Interviewer: What chemical problem does this site pose?

Designer: It mixes oily and aromatic side chains with many acidic ones, so a binder has to cover the former without stranding the latter away from water. The target is the transcription antitermination protein NusB from Rhodospirillales. All structures and outcomes here are computed, not measured.

Interviewer: The target sequence is: MNSSNSDNKKIVGVDRSSARLSAVQALYEIDMTGVSADPVLLEFLKDRWKFHSELTKDDQENCPHIATPNYNLLTKIIRGVSAKQNEIDQIIRPSLSDEWTIERLEVILRAILRAGTFELITFAKVPAKVIINEYVNVARAFFDDNKPSLVNGVLDKISRVVRNAEMKNLSD

The starting binder, an 81-residue minibinder, is: MSKVERAKELYDEMIEAVKNGDKEGYEKAAEEMLDLLKDVLPEEEYEFLKSTKNPKKLIRFFKLFFVYSPGYILRHLFRRR

The two are predicted to dock like this:
């Protein structure tokens, strides 16, 4: 493992990127079914994603960053979004246009925005730009239109509200 | 056959069509899948799926229904409708 540091940058944090993708998938299921978060989380922690991950070798070849999720991050996102959904939605709502409600978004898009917003308000030590980029990448996995750019714009607007000091420093 | 079983059959047909380079077979199976789901998905979700033209992305999305949530979402949706 003595490769150059630049070559390792994409590999660092693969388990966290996998956790984010898995969390969005779990939140999608919760939203679509109305089932509580903990039963869905339990299925993701046991063998459901692991079993499917092993069976989706073709998917791994098409998505080279598939890895075992960081379980701690996965658990925090799923439970945190579910516990704070009203707060999270109230943060998202002003960042949408006035004629739109969060209930009118595509279900997968809503899940992405909720997970990203949760991380922005919770994990102050993770740079906002890292969080935003991670969820833009999740959007790219599902959308072939302008939705990744929309996710970037909405989460950037949210970050300027909830992380004002950090965002001013970065603009410098 | 049940709607869940038909949806699984169509999903398998979409994957096989992409593997074989069968563009017309893919498009036919994808259209039938979307028709099957039209009345049970939220309107915005249906429109998102209908607008998805990249076969790999649409198949990746349907993995939510058949691989990552093995039947839970579809059984819920078809039971309610």
């Amino acid at each position: 493992m003595n490769s150059s540091n630049s070559d390792n940058k994409k590999i660092v944090g693969v388990d966290r990127s996998s956790a984010r993708l898995s969390a969005v998938q779990a939140l999608y299921e919760i939203d679509m079914t109305g089932v509580s978060a903990d039963p869905v989380l339990l299925e993701f922690l046991k063998d459901r994603w692991k079993f499917h991950s092993e069976l989706t070798k073709d998917d791994q070849e098409n998505c080279p960053h598939i890895a075992t999720p960081n379980y701690n991050l996965l658990t925090k996102i799923i439970r945190g979004v579910s516990a704070k959904q009203n707060e999270i939605d109230q943060i998202i709502r002003p960042s949408l246009s006035d004629e739109w409600t969060i209930e009118r978004l595509e279900v997968i898009l809503r899940a992405i925005l909720r997970a990203g917003t949760f991380e922005l308000i919770t994990f102050a030590k993770v740079p906002a730009k890292v969080i935003i980029n991670e969820y833009v990448n999740v959007a790219r996995a599902f959308f072939d239109d302008n939705k990744p750019s929309l996710v970037n714009g909405v989460l950037d607007k949210i970050s300027r509200v909830v992380r004002n000091a950090e965002m001013k420093n970065l603009s410098d | 056959m049940s709607k869940v079983e038909r949806a699984k059959e169509l999903y398998d047909e979409m994957i096989e069509a992409v593997k074989n380079g069968d563009k017309e077979g893919y498009e036919k199976a994808a259209e039938e899948m979307l028709d099957l789901l039209k009345d049970v998905l939220p309107e915005e979700e249906y429109e998102f799926l209908k607008s998805t033209k990249n076969p790999k992305k649409l198949i990746r999305f349907f993995k939510l229904f058949f691989v990552y949530s093995p039947g839970y979402i579809l059984r819920h949706l078809f039971r309610r409708r």

What does E44N+E45L+I73Y do to the binder?

Designer: Glu44 rests against the target's Arg104, Glu45 hydrogen-bonds to its Tyr28 and Val107 backbone, and Ile73 covers its Tyr28, Glu29, Met32 and Thr33. The variant is predicted to be strongly deleterious, with no reliable pose. Leucine cannot make the glutamate's hydrogen bonds, though any of the three could be responsible.

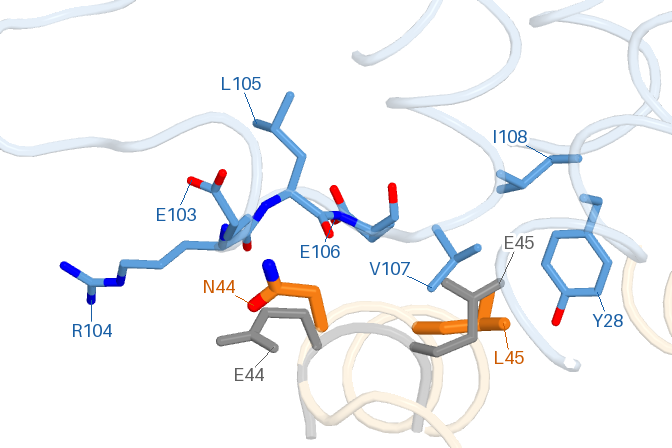
E45L and E44N overlaid on the parent pose near target Tyr28, Arg104 and Val107, with old side chains gray, new ones orange and target residues blue. These views use one predicted model apiece and draw its polar contacts as dashes; the text counts only contacts that most of the models share.

Interviewer: And S69Q+H76F?

Designer: Ser69 grazes the target's Glu29 and Arg48, while His76 leans on its Thr33. By the model, this pair is far less likely to bind. No dependable complex emerges, and such light original contacts do not explain why.

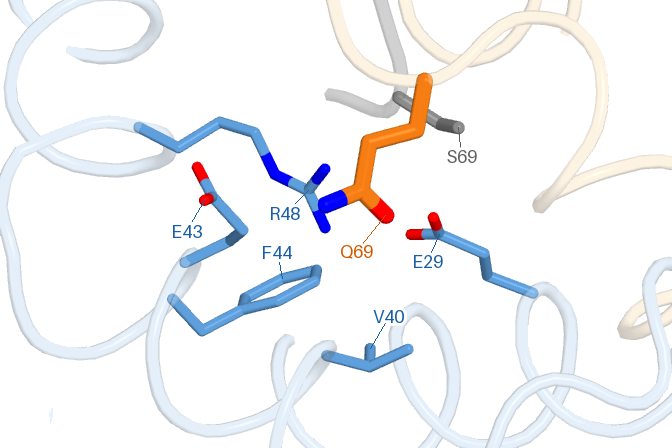
S69Q overlaid on the parent pose near target Glu29 and Arg48.

Interviewer: What about F61L+F65P+V67I?

Designer: All lie in the binder's fourth helix. Phe61 sits against the target's Tyr28, Ile108 and Phe142, Phe65 against Tyr28, and Val67 against His52. Binding is predicted to weaken sharply, and the placement becomes uncertain. Two aromatic rings vanish from a hydrophobic patch, and proline may also distort the helix.

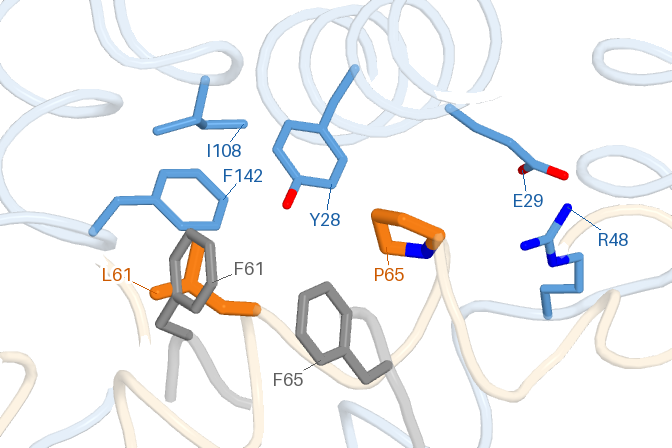
F61L and F65P beside target Tyr28, Ile108 and Phe142.

Interviewer: How does E45H+K57R fare?

Designer: Glu45 bonds to the target's Tyr28 and Val107, and Lys57 to the backbone of its Arg140 and Phe143. The predicted effect is severely deleterious, leaving no trustworthy pose. Arginine keeps the charge but changes the geometry, and histidine removes a carboxylate; either might upset these bonds.

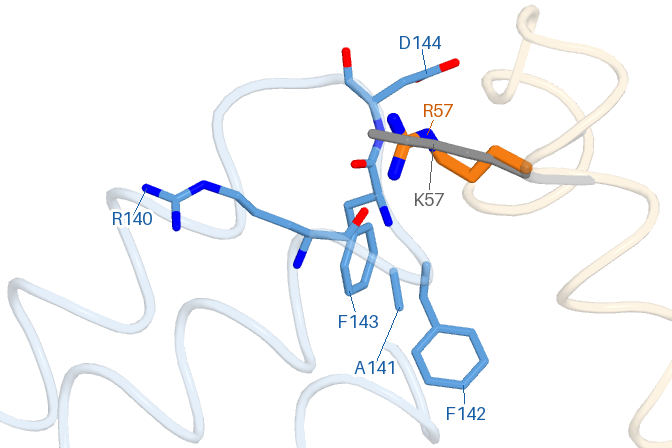
K57R overlaid on the parent pose beside target Arg140, Phe143 and Asp144.

Interviewer: What happens with F48S+R60N+I73V?

Designer: Phe48, in the third helix, touches the target's Glu106, Ile108, Phe142 and Phe143. Arg60 meets its Ala141, and Ile73 spans Tyr28, Glu29, Met32 and Thr33. The combination is predicted to be beneficial and becomes the parent sequence. Ser48 hydrogen-bonds to the target's Glu106, Asn60 bonds to its Ala141 backbone, and Val73 keeps contact with Glu29. Small polar partners may suit these spots, although Glu45 loses the target's Tyr28 and no substitution can be credited alone.

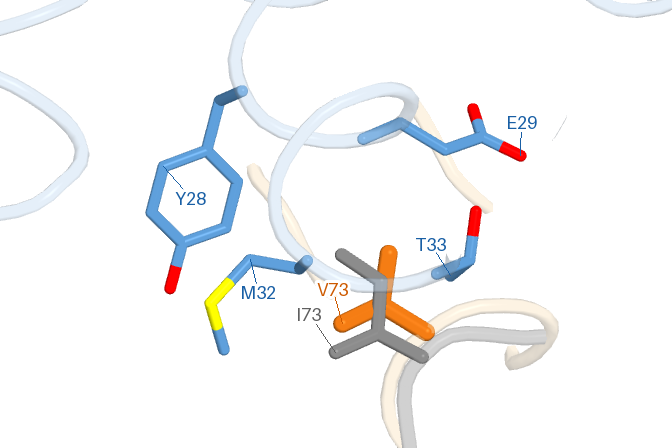
I73V beside target Tyr28, Glu29, Met32 and Thr33.

Interviewer: And S69D on that new parent?

Designer: Ser69, in a loop, only brushes the target's Glu29. Aspartate is predicted to weaken binding. It finds no lasting partner, the binder shifts, and Glu45 loses its bond to the target's Val107 backbone. Repulsion from Glu29 is a plausible cause.

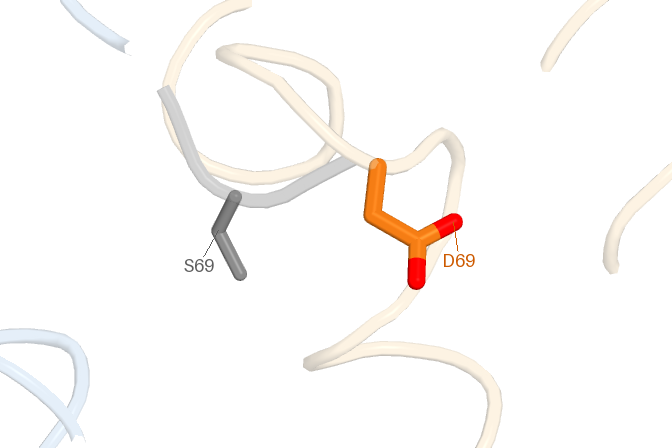
S69D with the old binder laid onto the new pose, where no target residue is close enough to draw.

Interviewer: What comes of P42V+K53I+F61M?

Designer: Pro42 contacts the target's Met32, the Lys53 backbone bonds to its Asp144, and Phe61 lies on its Tyr28 and Phe142. This variant is much less likely to bind, by the model, and has no settled pose. Losing a rigid proline or a flat ring could each loosen the fit.

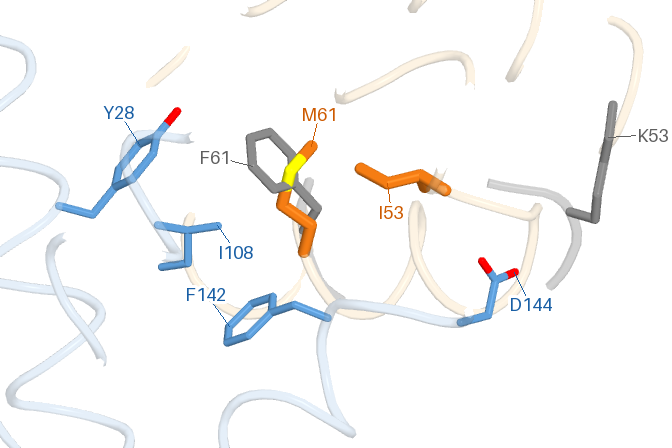
F61M and K53I overlaid on the parent pose, with target Tyr28, Phe142 and Asp144.

Interviewer: How about N60Y+L64K+Y68R?

Designer: Asn60 bonds to the target's Ala141 backbone, Leu64 nestles against its Gln25, Tyr28 and Phe142, and Tyr68 touches its Gln25 and Phe44. The prediction is strongly deleterious, with no convincing complex. Burying a lysine among aromatic rings is probably costly, though its neighbours change too.

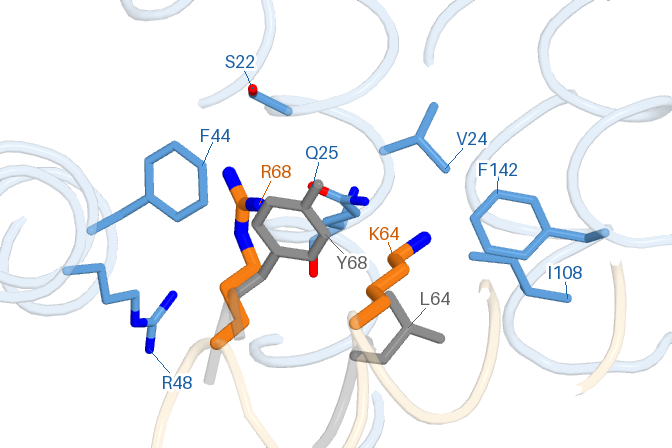
Y68R and L64K overlaid on the parent pose near target Gln25, Phe44 and Phe142.

Interviewer: What does Y72R do?

Designer: Tyr72, in the loop before the fifth helix, hardly reaches the target's Glu29. Arginine is predicted to strengthen binding, and it joins the parent sequence. It forms salt bridges with the target's Glu29 and Asp47 and lies against Glu43. A long, positive side chain seems to complement this acidic cluster.

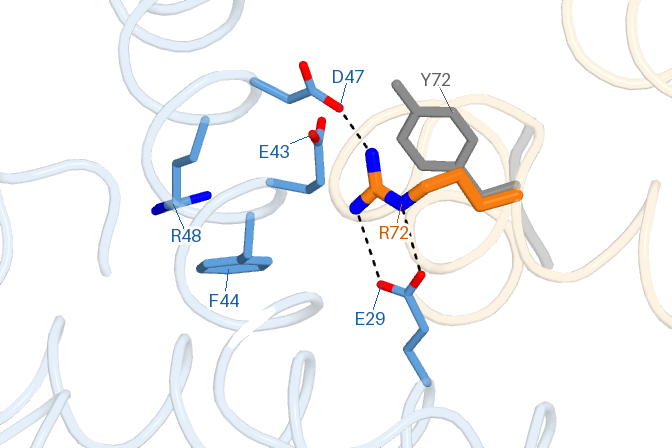
Y72R among target Glu29, Glu43 and Asp47.

Interviewer: And E44A+F65Y?

Designer: Glu44 rests on the target's Arg104, and Phe65 on its Tyr28. The pair is predicted to be neutral, so the parent stays. Ala44 touches the target's Glu106, while Tyr65 keeps the Tyr28 contact and adds a hydrogen bond to it. That bond may merely repay the cost of taking a hydroxyl out of water.

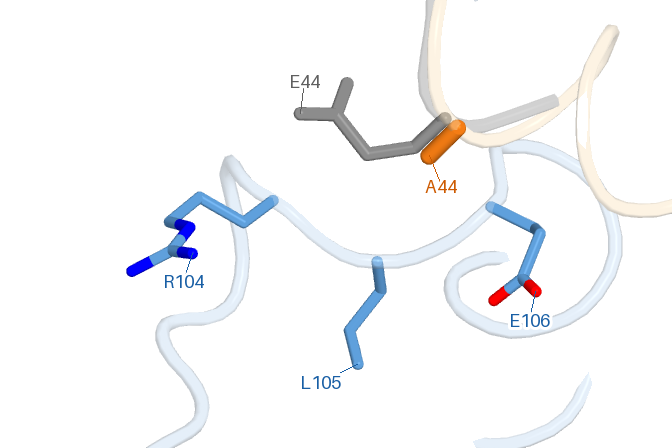
E44A near target Arg104 and Glu106.

Interviewer: What about K19M+F61E+V73F?

Designer: Lys19 skims the target's Asp58, Phe61 covers its Tyr28, Ile108 and Phe142, and Val73 meets its Glu29, Met32 and Thr33. Predicted binding weakens greatly, and no clear pose remains. A carboxylate in the hydrophobic patch is my main suspect, but Phe73 could also crowd its site.

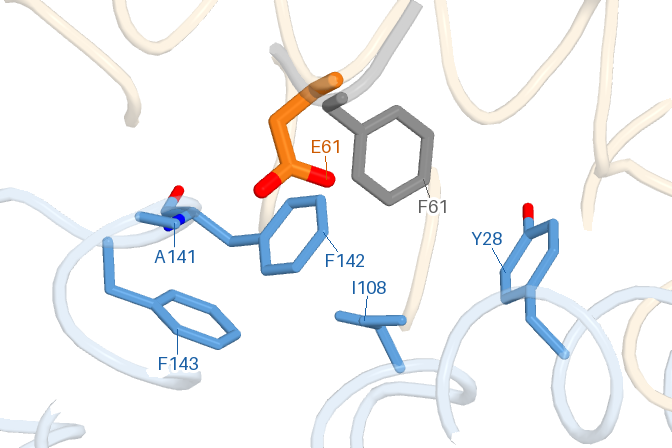
F61E overlaid on the parent pose beside target Tyr28, Ile108 and Phe142.

Interviewer: How does E45V+S48Y+K57A turn out?

Designer: Glu45 hydrogen-bonds to the target's Val107 backbone, Ser48 to its Glu106, and Lys57 to its Arg140 backbone. The model makes this variant far less likely to bind and cannot place it reliably. Valine and alanine cannot supply those side-chain bonds, and tyrosine may be too long to replace serine.

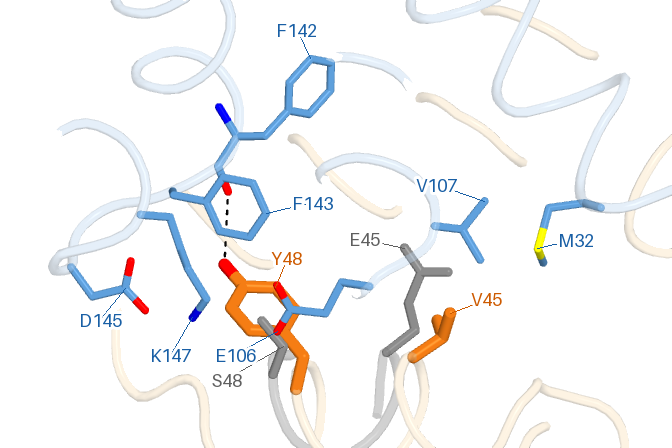
S48Y and E45V near target Glu106, Val107 and Phe142.

Interviewer: And K53Y+V67I?

Designer: Lys53 bonds through its backbone to the target's Asp144, and Val67 just grazes its Phe51. The predicted result is neutral, and neither is kept. Tyr53 preserves the bond, as a backbone contact allows. Ile67 has no steady partner, but the pose shifts: Leu64 trades the target's Tyr28 for Leu21 and Gln25, and Phe65 reaches its Val24.

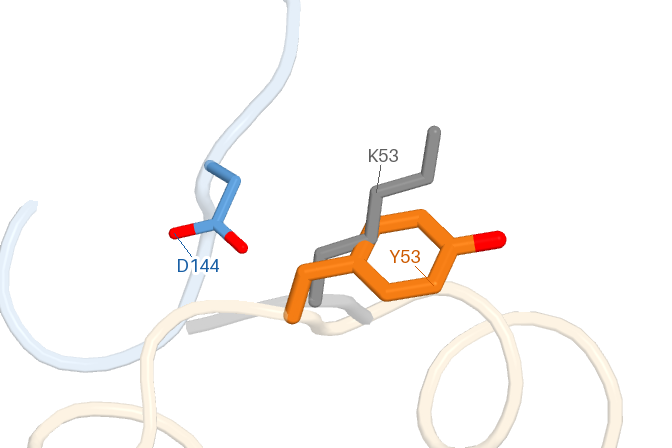
K53Y beside target Asp144.

Interviewer: What if the pair is E44P+V67I?

Designer: Glu44 still lies on the target's Arg104, and Val67 at the fringe of its Phe51. This pairing is predicted to be beneficial and becomes the parent sequence. Pro44 keeps the Arg104 contact, and Ile67 again lacks a steady partner. Leu64 and Phe65 gain the same contacts as before, suggesting that Ile67 drives the repacking. Proline may steady the first turn of the third helix, but its contribution is not isolated.

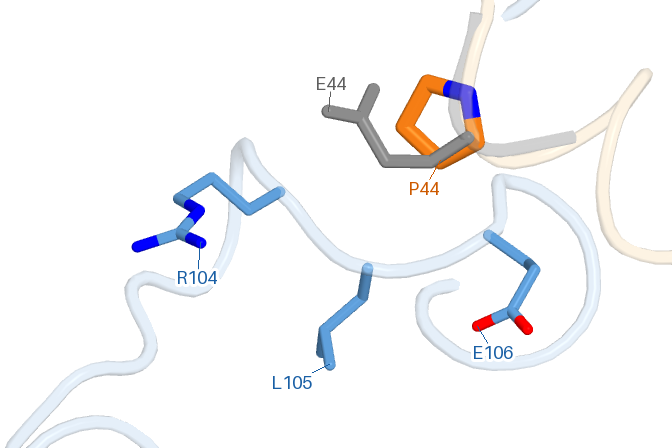
E44P beside target Arg104 and Glu106.

Interviewer: What does E45D+T52Q do?

Designer: Glu45 now bonds to the backbone of the target's Val107 and Ile108 and touches its Tyr28 and Glu106. Thr52 is only marginally near its Asp144. The variant is predicted to be neutral and is set aside. The shorter Asp45 keeps the Val107 bond, and Gln52 bonds to the target's Phe142 backbone, but Lys53 and Asn54 let go of its Asp144. Gains and losses appear to cancel.

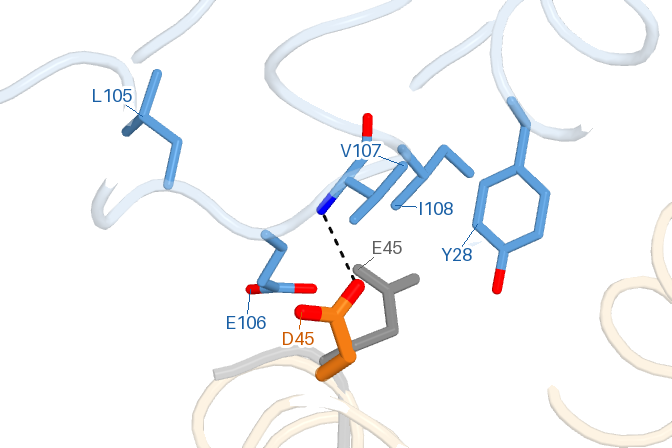
E45D near target Tyr28, Val107 and Ile108.

Interviewer: And L41Q+F61M+Y68W?

Designer: Leu41 brushes the target's Tyr28 and Met32, Phe61 sits on its Tyr28, Ile108 and Phe142, and Tyr68 touches its Leu55. Together they are predicted to be highly deleterious. The binder shifts, Gln41 holds nothing steadily, and Met61 slides to the target's Phe142 and Phe143. Trp68 spreads over its Ser22, Gln25, Ala26, Val40 and Phe44, which seemingly cannot make up for contacts lost at binder positions 42, 45 and 61.

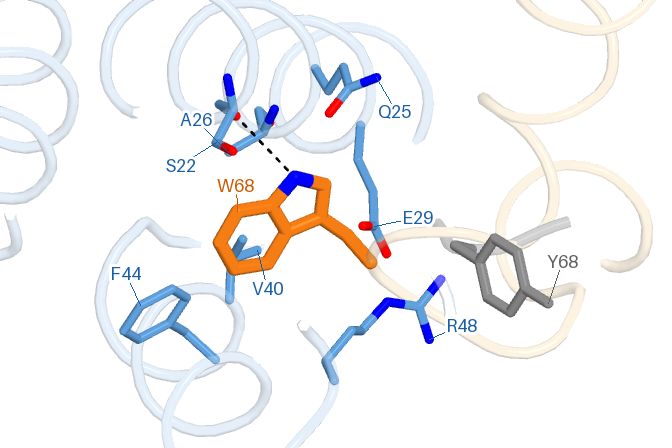
Y68W with the old binder laid onto the new pose, near target Ser22, Gln25 and Phe44.

Interviewer: What about E45N alone?

Designer: Glu45 holds the backbone of the target's Val107 and Ile108. Asparagine is predicted to weaken binding drastically. It bonds to Val107 and Glu106 but loses Ile108, and the pose moves, taking Leu64 off the target's Leu21. Since the similarly sized aspartate is tolerated alongside T52Q, I infer that charge matters more than length, perhaps because a carboxylate accepts backbone hydrogen bonds so well.

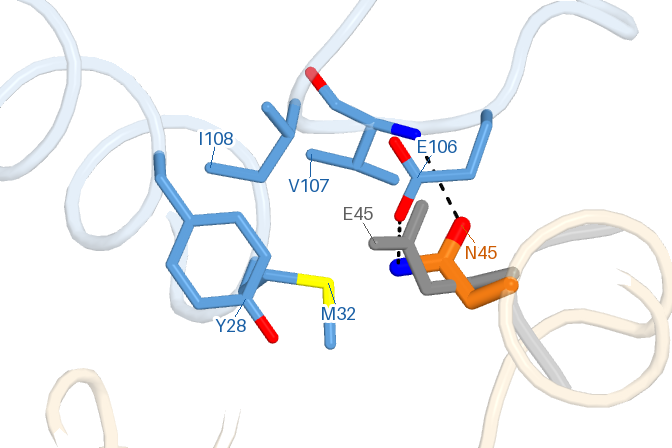
E45N beside target Glu106, Val107 and Ile108.

Interviewer: How does F65L+Y68S fare?

Designer: Phe65 now fits among the target's Val24, Gln25, Tyr28, Ile108 and Phe142, while Tyr68 touches its Leu55. By the model, the variant is less likely to bind. Leu65 scarcely reaches Tyr28. Ser68 bonds to the target's Glu29 and Arg72 gains salt bridges, but Ser48 and Ser69 lose their hydrogen bonds. The new polar contacts probably cannot replace the ring's packing.

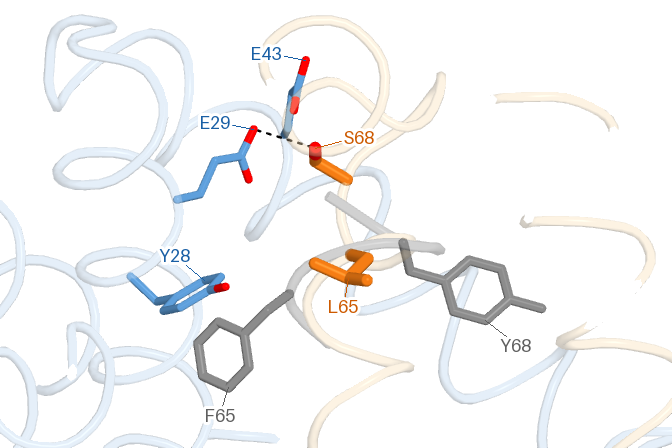
F65L and Y68S with the old binder laid onto the new pose, near target Tyr28, Glu29 and Glu43.

Interviewer: Which design comes out best overall?

Designer: The one carrying E44P+F48S+R60N+V67I+Y72R+I73V, which has a confident modelled interface and is predicted to bind far better than the start.

Its sequence is: MSKVERAKELYDEMIEAVKNGDKEGYEKAAEEMLDLLKDVLPEPEYESLKSTKNPKKLINFFKLFFIYSPGRVLRHLFRRR

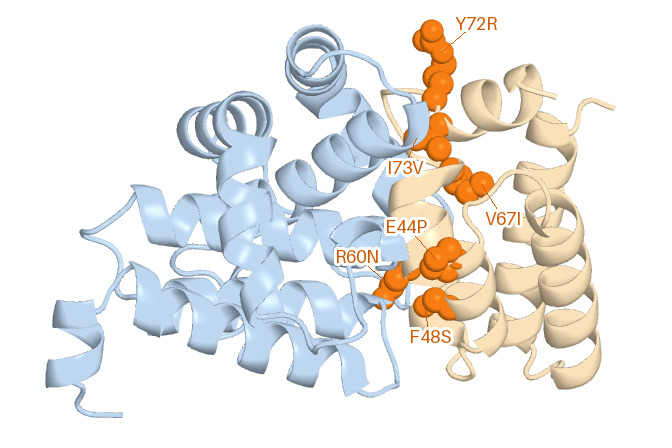
The final complex, with the target pale blue, the binder pale orange and side chains that differ from the start as orange spheres.

Interviewer: So what does this target want from a binder?

Designer: The predictions favor a hydrophobic centre, with binder Phe61 and Phe65 on the target's Tyr28, Ile108 and Phe142, and Leu64 alongside. Tyrosine appears acceptable at 65. Around that centre they favor a carboxylate at binder position 45, facing the target's Val107 and Ile108 backbone, and small polar residues at 48 and 60 for its Glu106 and Ala141. Binder Lys57 holds the target's Arg140 backbone, while position 53 contributes through its own backbone.

Near the target's Glu29, the predictions favor serine at binder position 69 and arginine at 72, although the arginine's salt bridges do not persist in the final model. They also favor Pro44 together with Ile67. They argue against an acid at 69 or an uncharged residue at 45. On the weaker evidence of combined substitutions, avoid putting charge into the hydrophobic centre or giving up the rings at 61 and 65.